# Nanobody interface mutations against the FAD assembly factor SdhE

The target was the FAD assembly factor SdhE from Sphingomonadales.

Target sequence: MDAANDPVSPDHRLRRLRFRAWHRGTREADLMIGGFADRYAAGFTEAELCWFEALLDEQDVDVMGWAFGTIEAPEAFHGPMLDALRKLDYVAVAMR

Starting nanobody, numbered sequentially along the chain: AVQLQASGGGFVQPGGSLRLSCAASGFDVNGYVMGWFRQAPGKEREFVSAILWLQGTTYYADSVKGRFTISRDNSKNTVYLQMNSLRAEDTATYYCAALNVFLLFRFFEGEADYWGQGTQVTVSS

Structure prediction before any mutation:
């Protein structure tokens, strides 16, 4: 059950989206997909929100393969948002 | 056999420049992150810079950002590190490394599938 269908606040939708992005189940997927959400999600249009929610429904191995360019993304995902995901400039370098 | 052949080290005065090269063979570079680490005597090896081969996206440790530039040449399967405004603290053995790109975040922490031999960079007046 997804309490994220609360129609009360766009802020609830965005918080749930960021939560889903950061809780993928592997460290690598969390850092990539969560990092993308942290960088871009506050500025998403409705279409971009829908795009990203559809992305979050996909398997992480596929999403990461699309981002790294090792596999071709489905046509439905093509466009500026996929281009942004593929740049990978939103991932943090771990520094000590 | 996989080989990472690093070269271009040397002696230079502070403020000077050097260009390191790392030629890769024996694997498909397109599936890899490649980059440079360095280790000074008595210190742990540290991340310097990385490039994603396919995307061309680059990463830098804060200590070198703005002074070092990583690049690659697809026709030669070679990664370069242009080091400008060198300082005494840049003195170290520099190592080229490569890792399967799916493990990108482990590369930043010092994991690699392949390591080149080191090339010495010495910055001293």
């Amino acid at each position: 059950m997804d309490a994220a269908n609360d129609p009360v606040s766009p802020d609830h939708r965005l918080r749930r989206l960021r939560f889903r992005a950061w809780h993928r189940g592997t460290r690598e997927a969390d850092l990539m997909i969560g990092g993308f959400a942290d960088r871009y999600a506050a500025g998403f249009t409705e279409a971009e929100l829908c795009w990203f929610e559809a992305l979050l429904d996909e398997q992480d191995v596929d999403v990461m393969g699309w981002a790294f360019g090792t596999i071709e993304a489905p046509e439905a995902f093509h466009g500026p948002m996929l281009d942004a995901l593929r740049k990978l400039d939103y991932v943090a370098v771990a520094m000590r | 056999a996989v080989q990472l052949q690093a070269s271009g080290g040397g002696f230079v005065q502070p403020g000077g420049s050097l260009r390191l090269s790392c030629a890769a063979s024996g694997f498909d570079v397109n599936g890899y992150v490649m980059g440079w680490f360095r280790q000074a005597p008595g210190k742990e090896r540290e991340f310097v810079s990385a490039i994603l081969w396919l995307q061309g996206t680059t990463y830098y440790a804060d200590s070198v950002k703005g002074r070092f530039t990583i690049s690659r040449d697809n026709s030669k399967n070679t990664v370069y590190l242009q080091m400008n405004s060198l300082r005494a603290e840049d003195t170290a053995t520099y190592y080229c490394a490569a890792l399967n790109v799916f493990l990108l975040f482990r590369f930043f922490e010092g994991e690699a599938d392949y390591w080149g031999q080191g090339t010495q960079v010495t910055v001293s007046s």

All structures and binding effects here were computed and would need confirmation by experiment.

## The binder loops facing target E28 and F68

The first mutant, R106A/E109D, altered two CDR3 residues that formed salt bridges, R106 with target E28 and E109 with target R27. What the pair did to predicted binding was strengthen it, and this mutant became the reference. A106 made no stable contact, while the shorter D109 kept the bridge to R27. The bridge to E28 was apparently dispensable, although neither mutation could be credited alone.

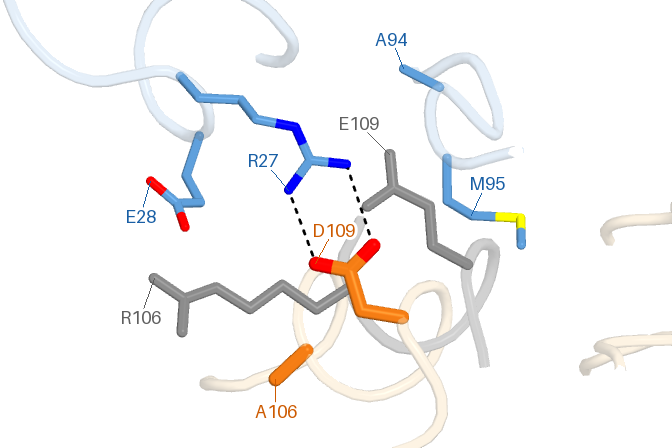
R106A/E109D near target R27, E28, A94 and M95, with old side chains in gray, new ones in orange and target residues in blue. Dashes in these pictures mark polar contacts in a single prediction; a bond that most other predictions lack is treated as absent in the text.

L52F enlarged a CDR2 leucine that rested against target L88. The mutation weakened predicted affinity and was not kept. F52 reached both F68 and L88, but the binder shifted, separating its F47 from target V93 and its T57 from target K87 and D89. The ring may have been too bulky for the original pose.

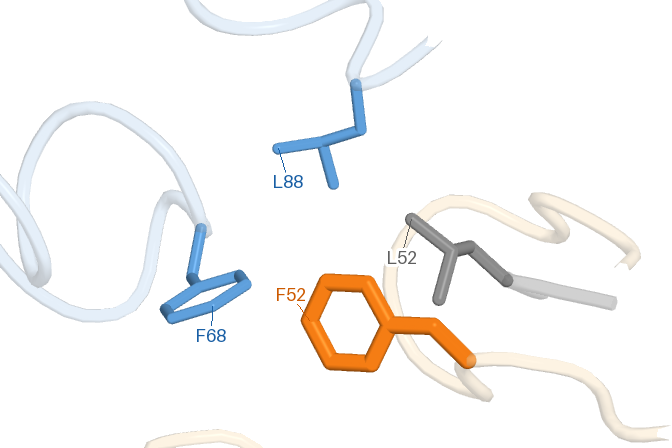
L52F beside target F68 and L88.

L104W/F105K changed two CDR3 neighbors: L104 lay against target F68, and F105 against E28, L31, F68 and V91. The models suggested that the pair left affinity far lower. W104 made extensive contacts, including a hydrogen bond to the target E28 backbone, while K105 bonded to the M95 backbone but brought its positive charge near R27. Repulsion, loss of the phenyl ring or crowding by tryptophan could each have contributed.

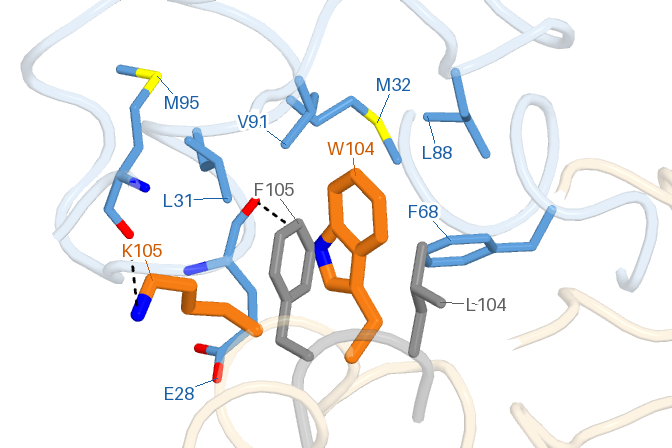
L104W/F105K among target E28, L31, M32, F68, L88, V91 and M95.

L103S/F105L replaced the same phenylalanine together with binder L103, which had no consistent partner on the target. Predicted binding by this mutant trailed that of the reference. S103 only grazed target E28, and L105 met R27, E28 and L31 but no longer F68 or V91. Leucine probably spanned less of this hydrophobic surface than the ring had.

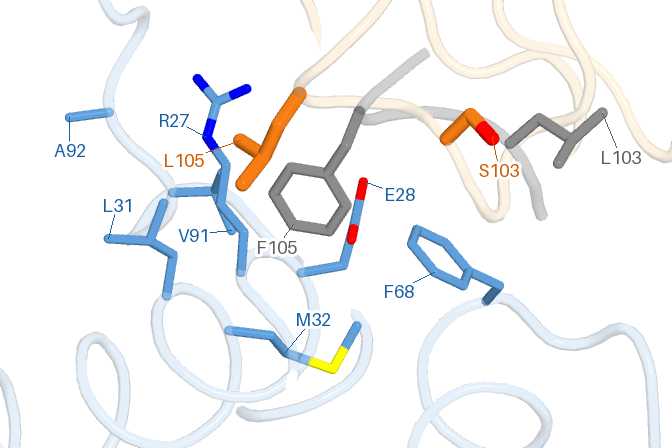
L103S/F105L with target R27, E28, L31, F68 and V91.

L104T placed a small polar residue where the binder's leucine had covered target F68. Its computed effect was to weaken binding greatly. T104 scarcely reached F68, and the CDR2 contacts rearranged, with binder T57 losing its hydrogen bond to the target K87 backbone. A short, β-branched side chain seemed a poor partner for the aromatic ring.

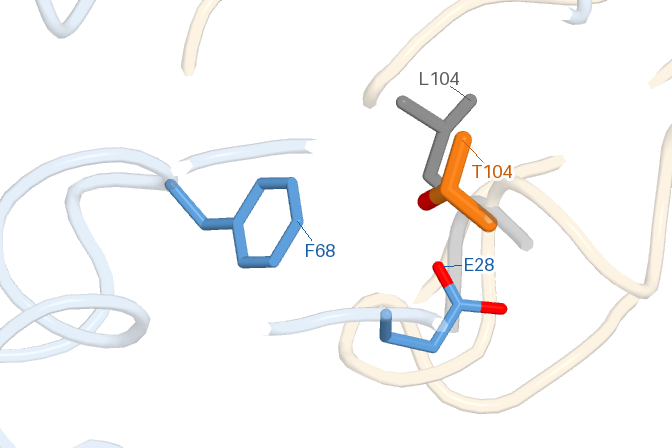
L104T next to target E28 and F68.

## Target R27 and the C-terminal loop

D109F exchanged the CDR3 aspartate paired with target R27 for an aromatic residue. Predicted affinity fell sharply. F109 settled against target A94, a small nonpolar contact that probably could not repay the lost salt bridge.

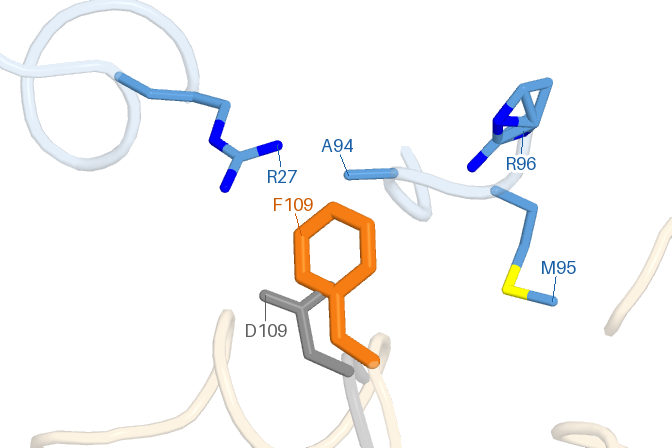
D109F with target R27, A94, M95 and R96.

L52I/F108N altered the CDR2 contact with target L88 and a CDR3 contact with target V93. It appeared from the calculations that affinity was left lower. I52 still touched L88, while N108 lay against target M95 and hydrogen-bonded to the A94 and R96 backbone. V93 lost its contacts with binder positions 47, 59 and 108. Uncovering this valine was a plausible cost, though the two mutations were not separated.

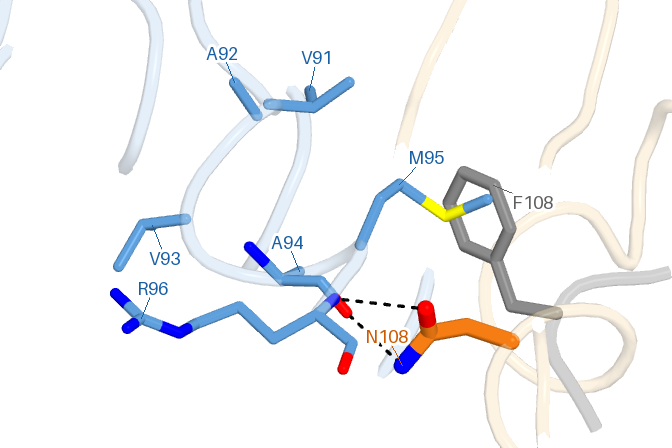
F108N along target residues V91 to R96.

F105L/D109R combined removal of the ring spanning target E28, L31, F68 and V91 with a charge reversal opposite R27. Modelled binding fell short of that of the reference. L105 again missed F68 and V91, and R109 leaned on target M95 and R96 while sitting near the like-charged R27. Both changes looked unfavorable, although the arginine's new packing may have offered some compensation.

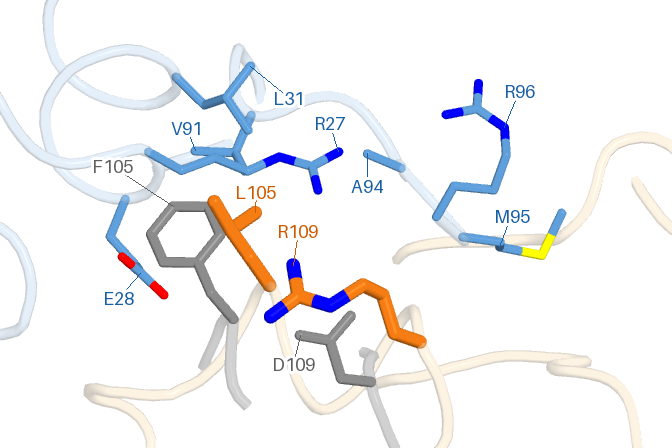
F105L/D109R near target R27, E28, L31, V91, M95 and R96.

F105L alone removed that ring while preserving the binder's aspartate. What it did to predicted binding was weaken it. L105 touched target R27, E28 and L31, as in both double mutants, and added CDR2 contacts with target A67 and G69 did not make up the difference. This isolated a cost at position 105, most likely the lost reach to F68 and V91.

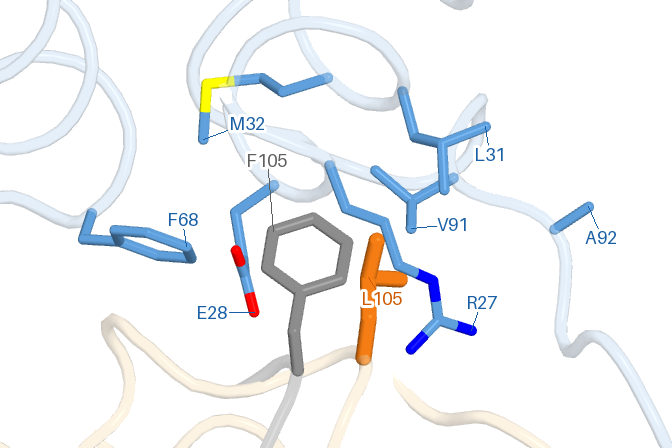
F105L among target R27, E28, L31, M32, F68 and V91.

## The surface around target F68 and L88

F102R introduced a charge at a CDR3 position whose only steady partner in the reference was target F68. The mutation improved predicted affinity and was carried forward with R106A/E109D. R102 made only marginal contact with F68, so the contacts did not explain the gain.

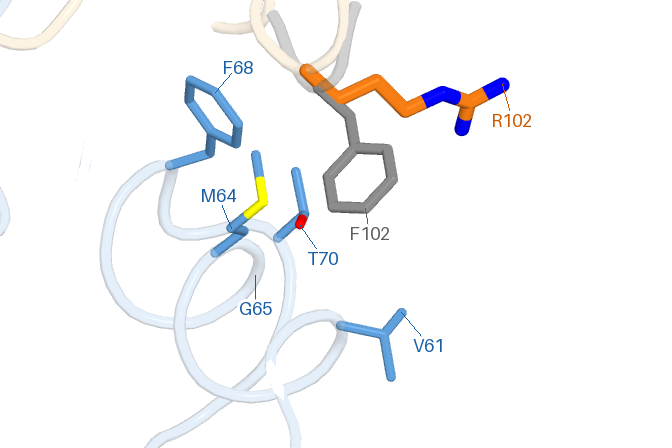
F102R opposite target V61, M64, G65, F68 and T70.

Y59I replaced a CDR2 tyrosine that hydrogen-bonded to the target L88 backbone and lay against V93. By prediction, it left affinity much lower. I59 touched L88 but had no hydroxyl to bond with it and did not reach V93. Tyrosine probably suited this loop by supplying both a polar anchor and a broad nonpolar face.

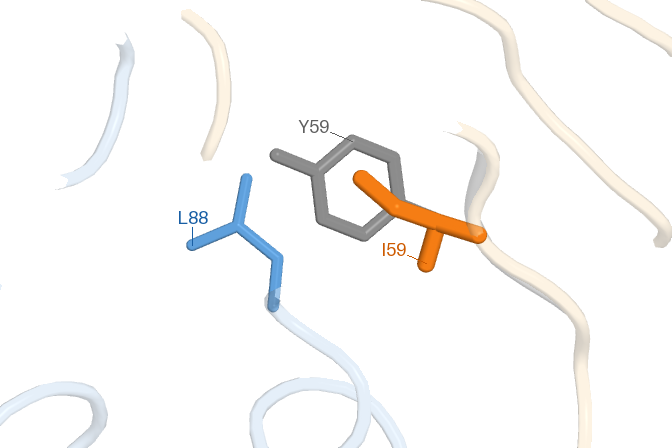
Y59I beside target L88, with the old binder overlaid on the new pose.

L104I/D109E made conservative changes to the leucine on target F68 and to the aspartate, which now engaged both target R27 and the R96 backbone. Predicted binding lagged far behind that of the reference. I104 retained F68 and E109 retained the salt bridge, but the hydrogen bond to R96 was gone. Branching at 104, length at 109 or both apparently mattered even when the chemical class was preserved.

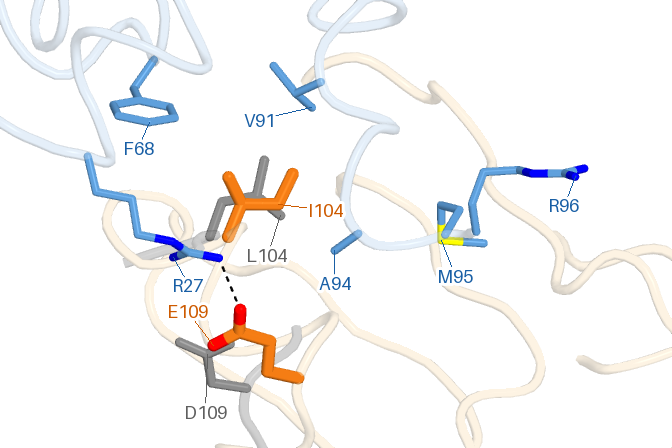
L104I/D109E with target R27, F68, V91 and R96.

Q55L/R102F changed a CDR2 glutamine that only skimmed target A67, F68 and R86 to L88, and restored phenylalanine in place of the arginine loosely adjoining F68. The predicted effect was stronger binding, and the mutant became the reference. L55 packed against F68, and F102 covered V61, M64, G65 and F68. Binder L52 moved from target L88 to F68 and binder L54 gained G69 and T70, while binder T57 lost its bond to K87. A fuller hydrophobic cluster around F68 was the likely benefit. Arginine had earlier outperformed phenylalanine at 102, which hinted at a role for L55, but Q55L was not tested alone against this reference.

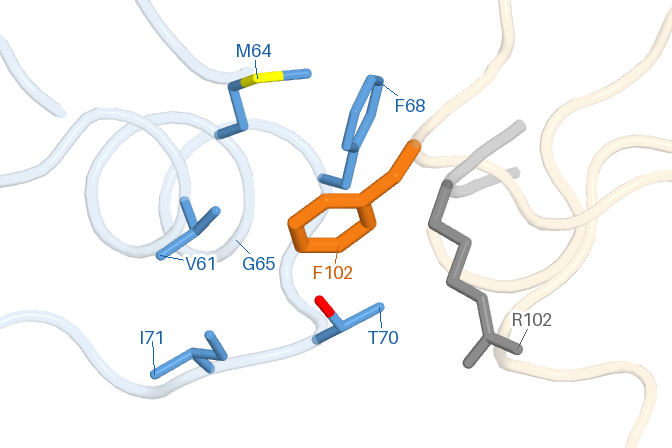
R102F against target V61, M64, G65, F68, T70 and I71.

L52N put an amide in place of one of the binder leucines now touching target F68. Computed affinity dropped steeply. N52 hydrogen-bonded to the F68 backbone, but binder Y59 lost both its bond to target L88 and its contact with V91, and binder L54 left G69. The new bond seemingly came at the expense of nonpolar packing and the seating of CDR2.

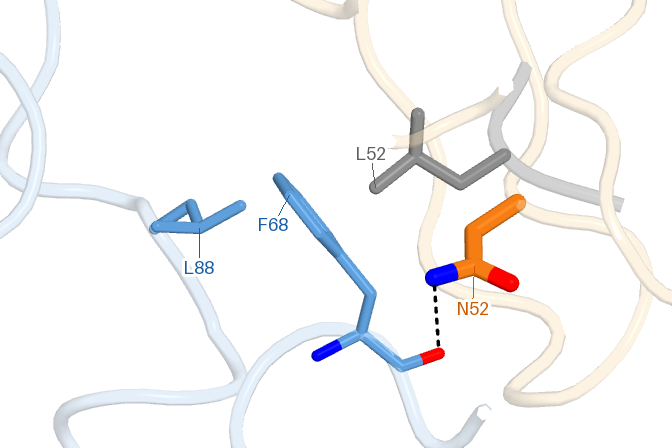
L52N near target F68 and L88.

## The flanks at target K87, M64 and E28

T57E/F102H altered a CDR2 threonine lying loosely by target K87 and L88, and the CDR3 ring covering V61, M64, G65 and F68. The models indicated that the pair left affinity far lower. E57 formed no salt bridge with K87, while H102 kept M64 and F68 and bonded to T70 but lost V61 and G65. An unpaired charge or reduced helix coverage might have been responsible, although the earlier F102R result argued against lost coverage as the sole cause.

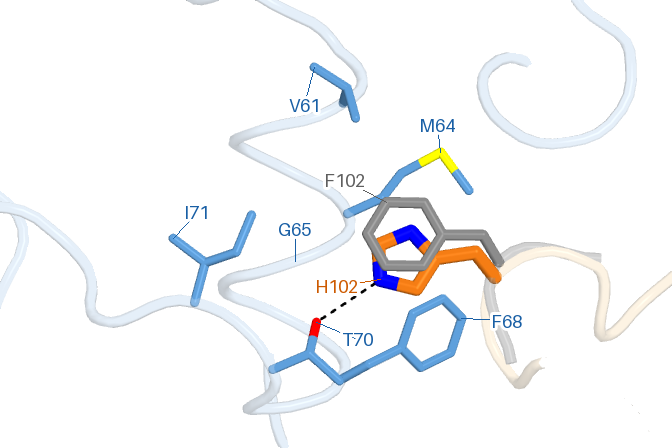
F102H facing target V61, M64, G65, F68 and T70.

L103R/A106R placed two arginines near target E28, which binder L103 brushed and the binder A106 backbone hydrogen-bonded. Predicted binding by this mutant trailed that of the reference by a wide margin. R103 stayed peripheral and R106 formed a salt bridge, but the backbone bonds from binder residues 104 to 106 to E28 all disappeared. The glutamate seemed better served by the loop's main chain than by an opposite charge.

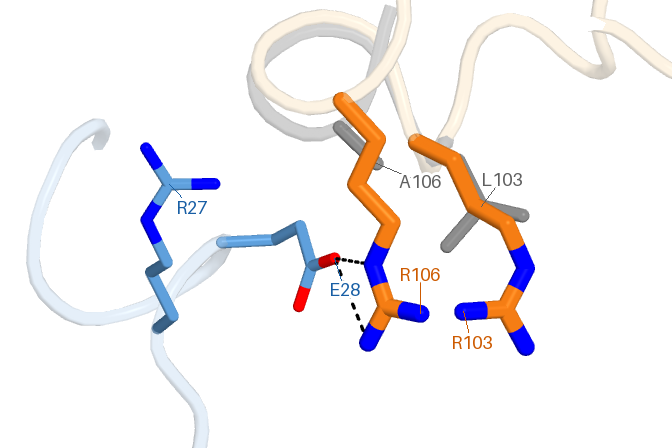
L103R/A106R beside target R27 and E28.

## The interface as a whole

The best design carried Q55L/R106A/E109D and was predicted to bind far better than the starting nanobody, with a confidently modelled interface.

Final sequence: AVQLQASGGGFVQPGGSLRLSCAASGFDVNGYVMGWFRQAPGKEREFVSAILWLLGTTYYADSVKGRFTISRDNSKNTVYLQMNSLRAEDTATYYCAALNVFLLFAFFDGEADYWGQGTQVTVSS

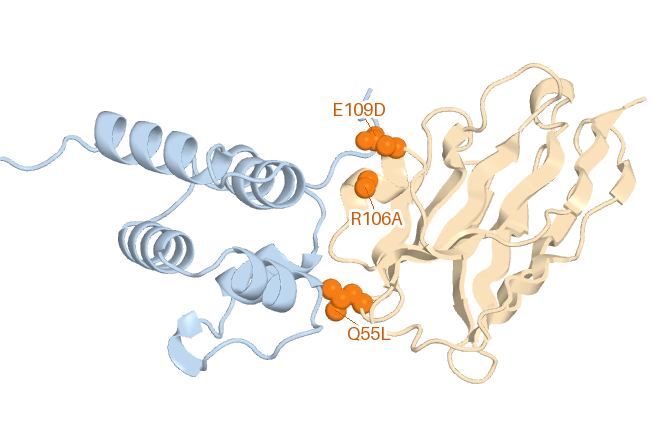
The final complex, with the target in pale blue, the binder in pale orange and the side chains that differ from the start as orange spheres.

The predictions favored a binder that surrounded target F68 with nonpolar side chains, namely L52, L55, V101, F102 and L104. Leucine was preferred at 52 and 104 in every comparison, whereas 102 also accommodated arginine. Along the target's C-terminal loop, the models favored tyrosine at binder position 59 to bond with the L88 backbone, and aromatic cover for V93 from binder F47, Y59 and F108.

Near target R27 and E28, the preferred binder combination was phenylalanine at 105, a small alanine at 106 with the loop backbone free to engage E28, and aspartate at 109 to pair with R27. The predictions argued against positive charge beside R27, arginines directed at E28, extra bulk at 52, and polar replacements at 52, 104 or 108. A new hydrogen bond or salt bridge was generally not favored when it displaced existing packing or backbone bonds.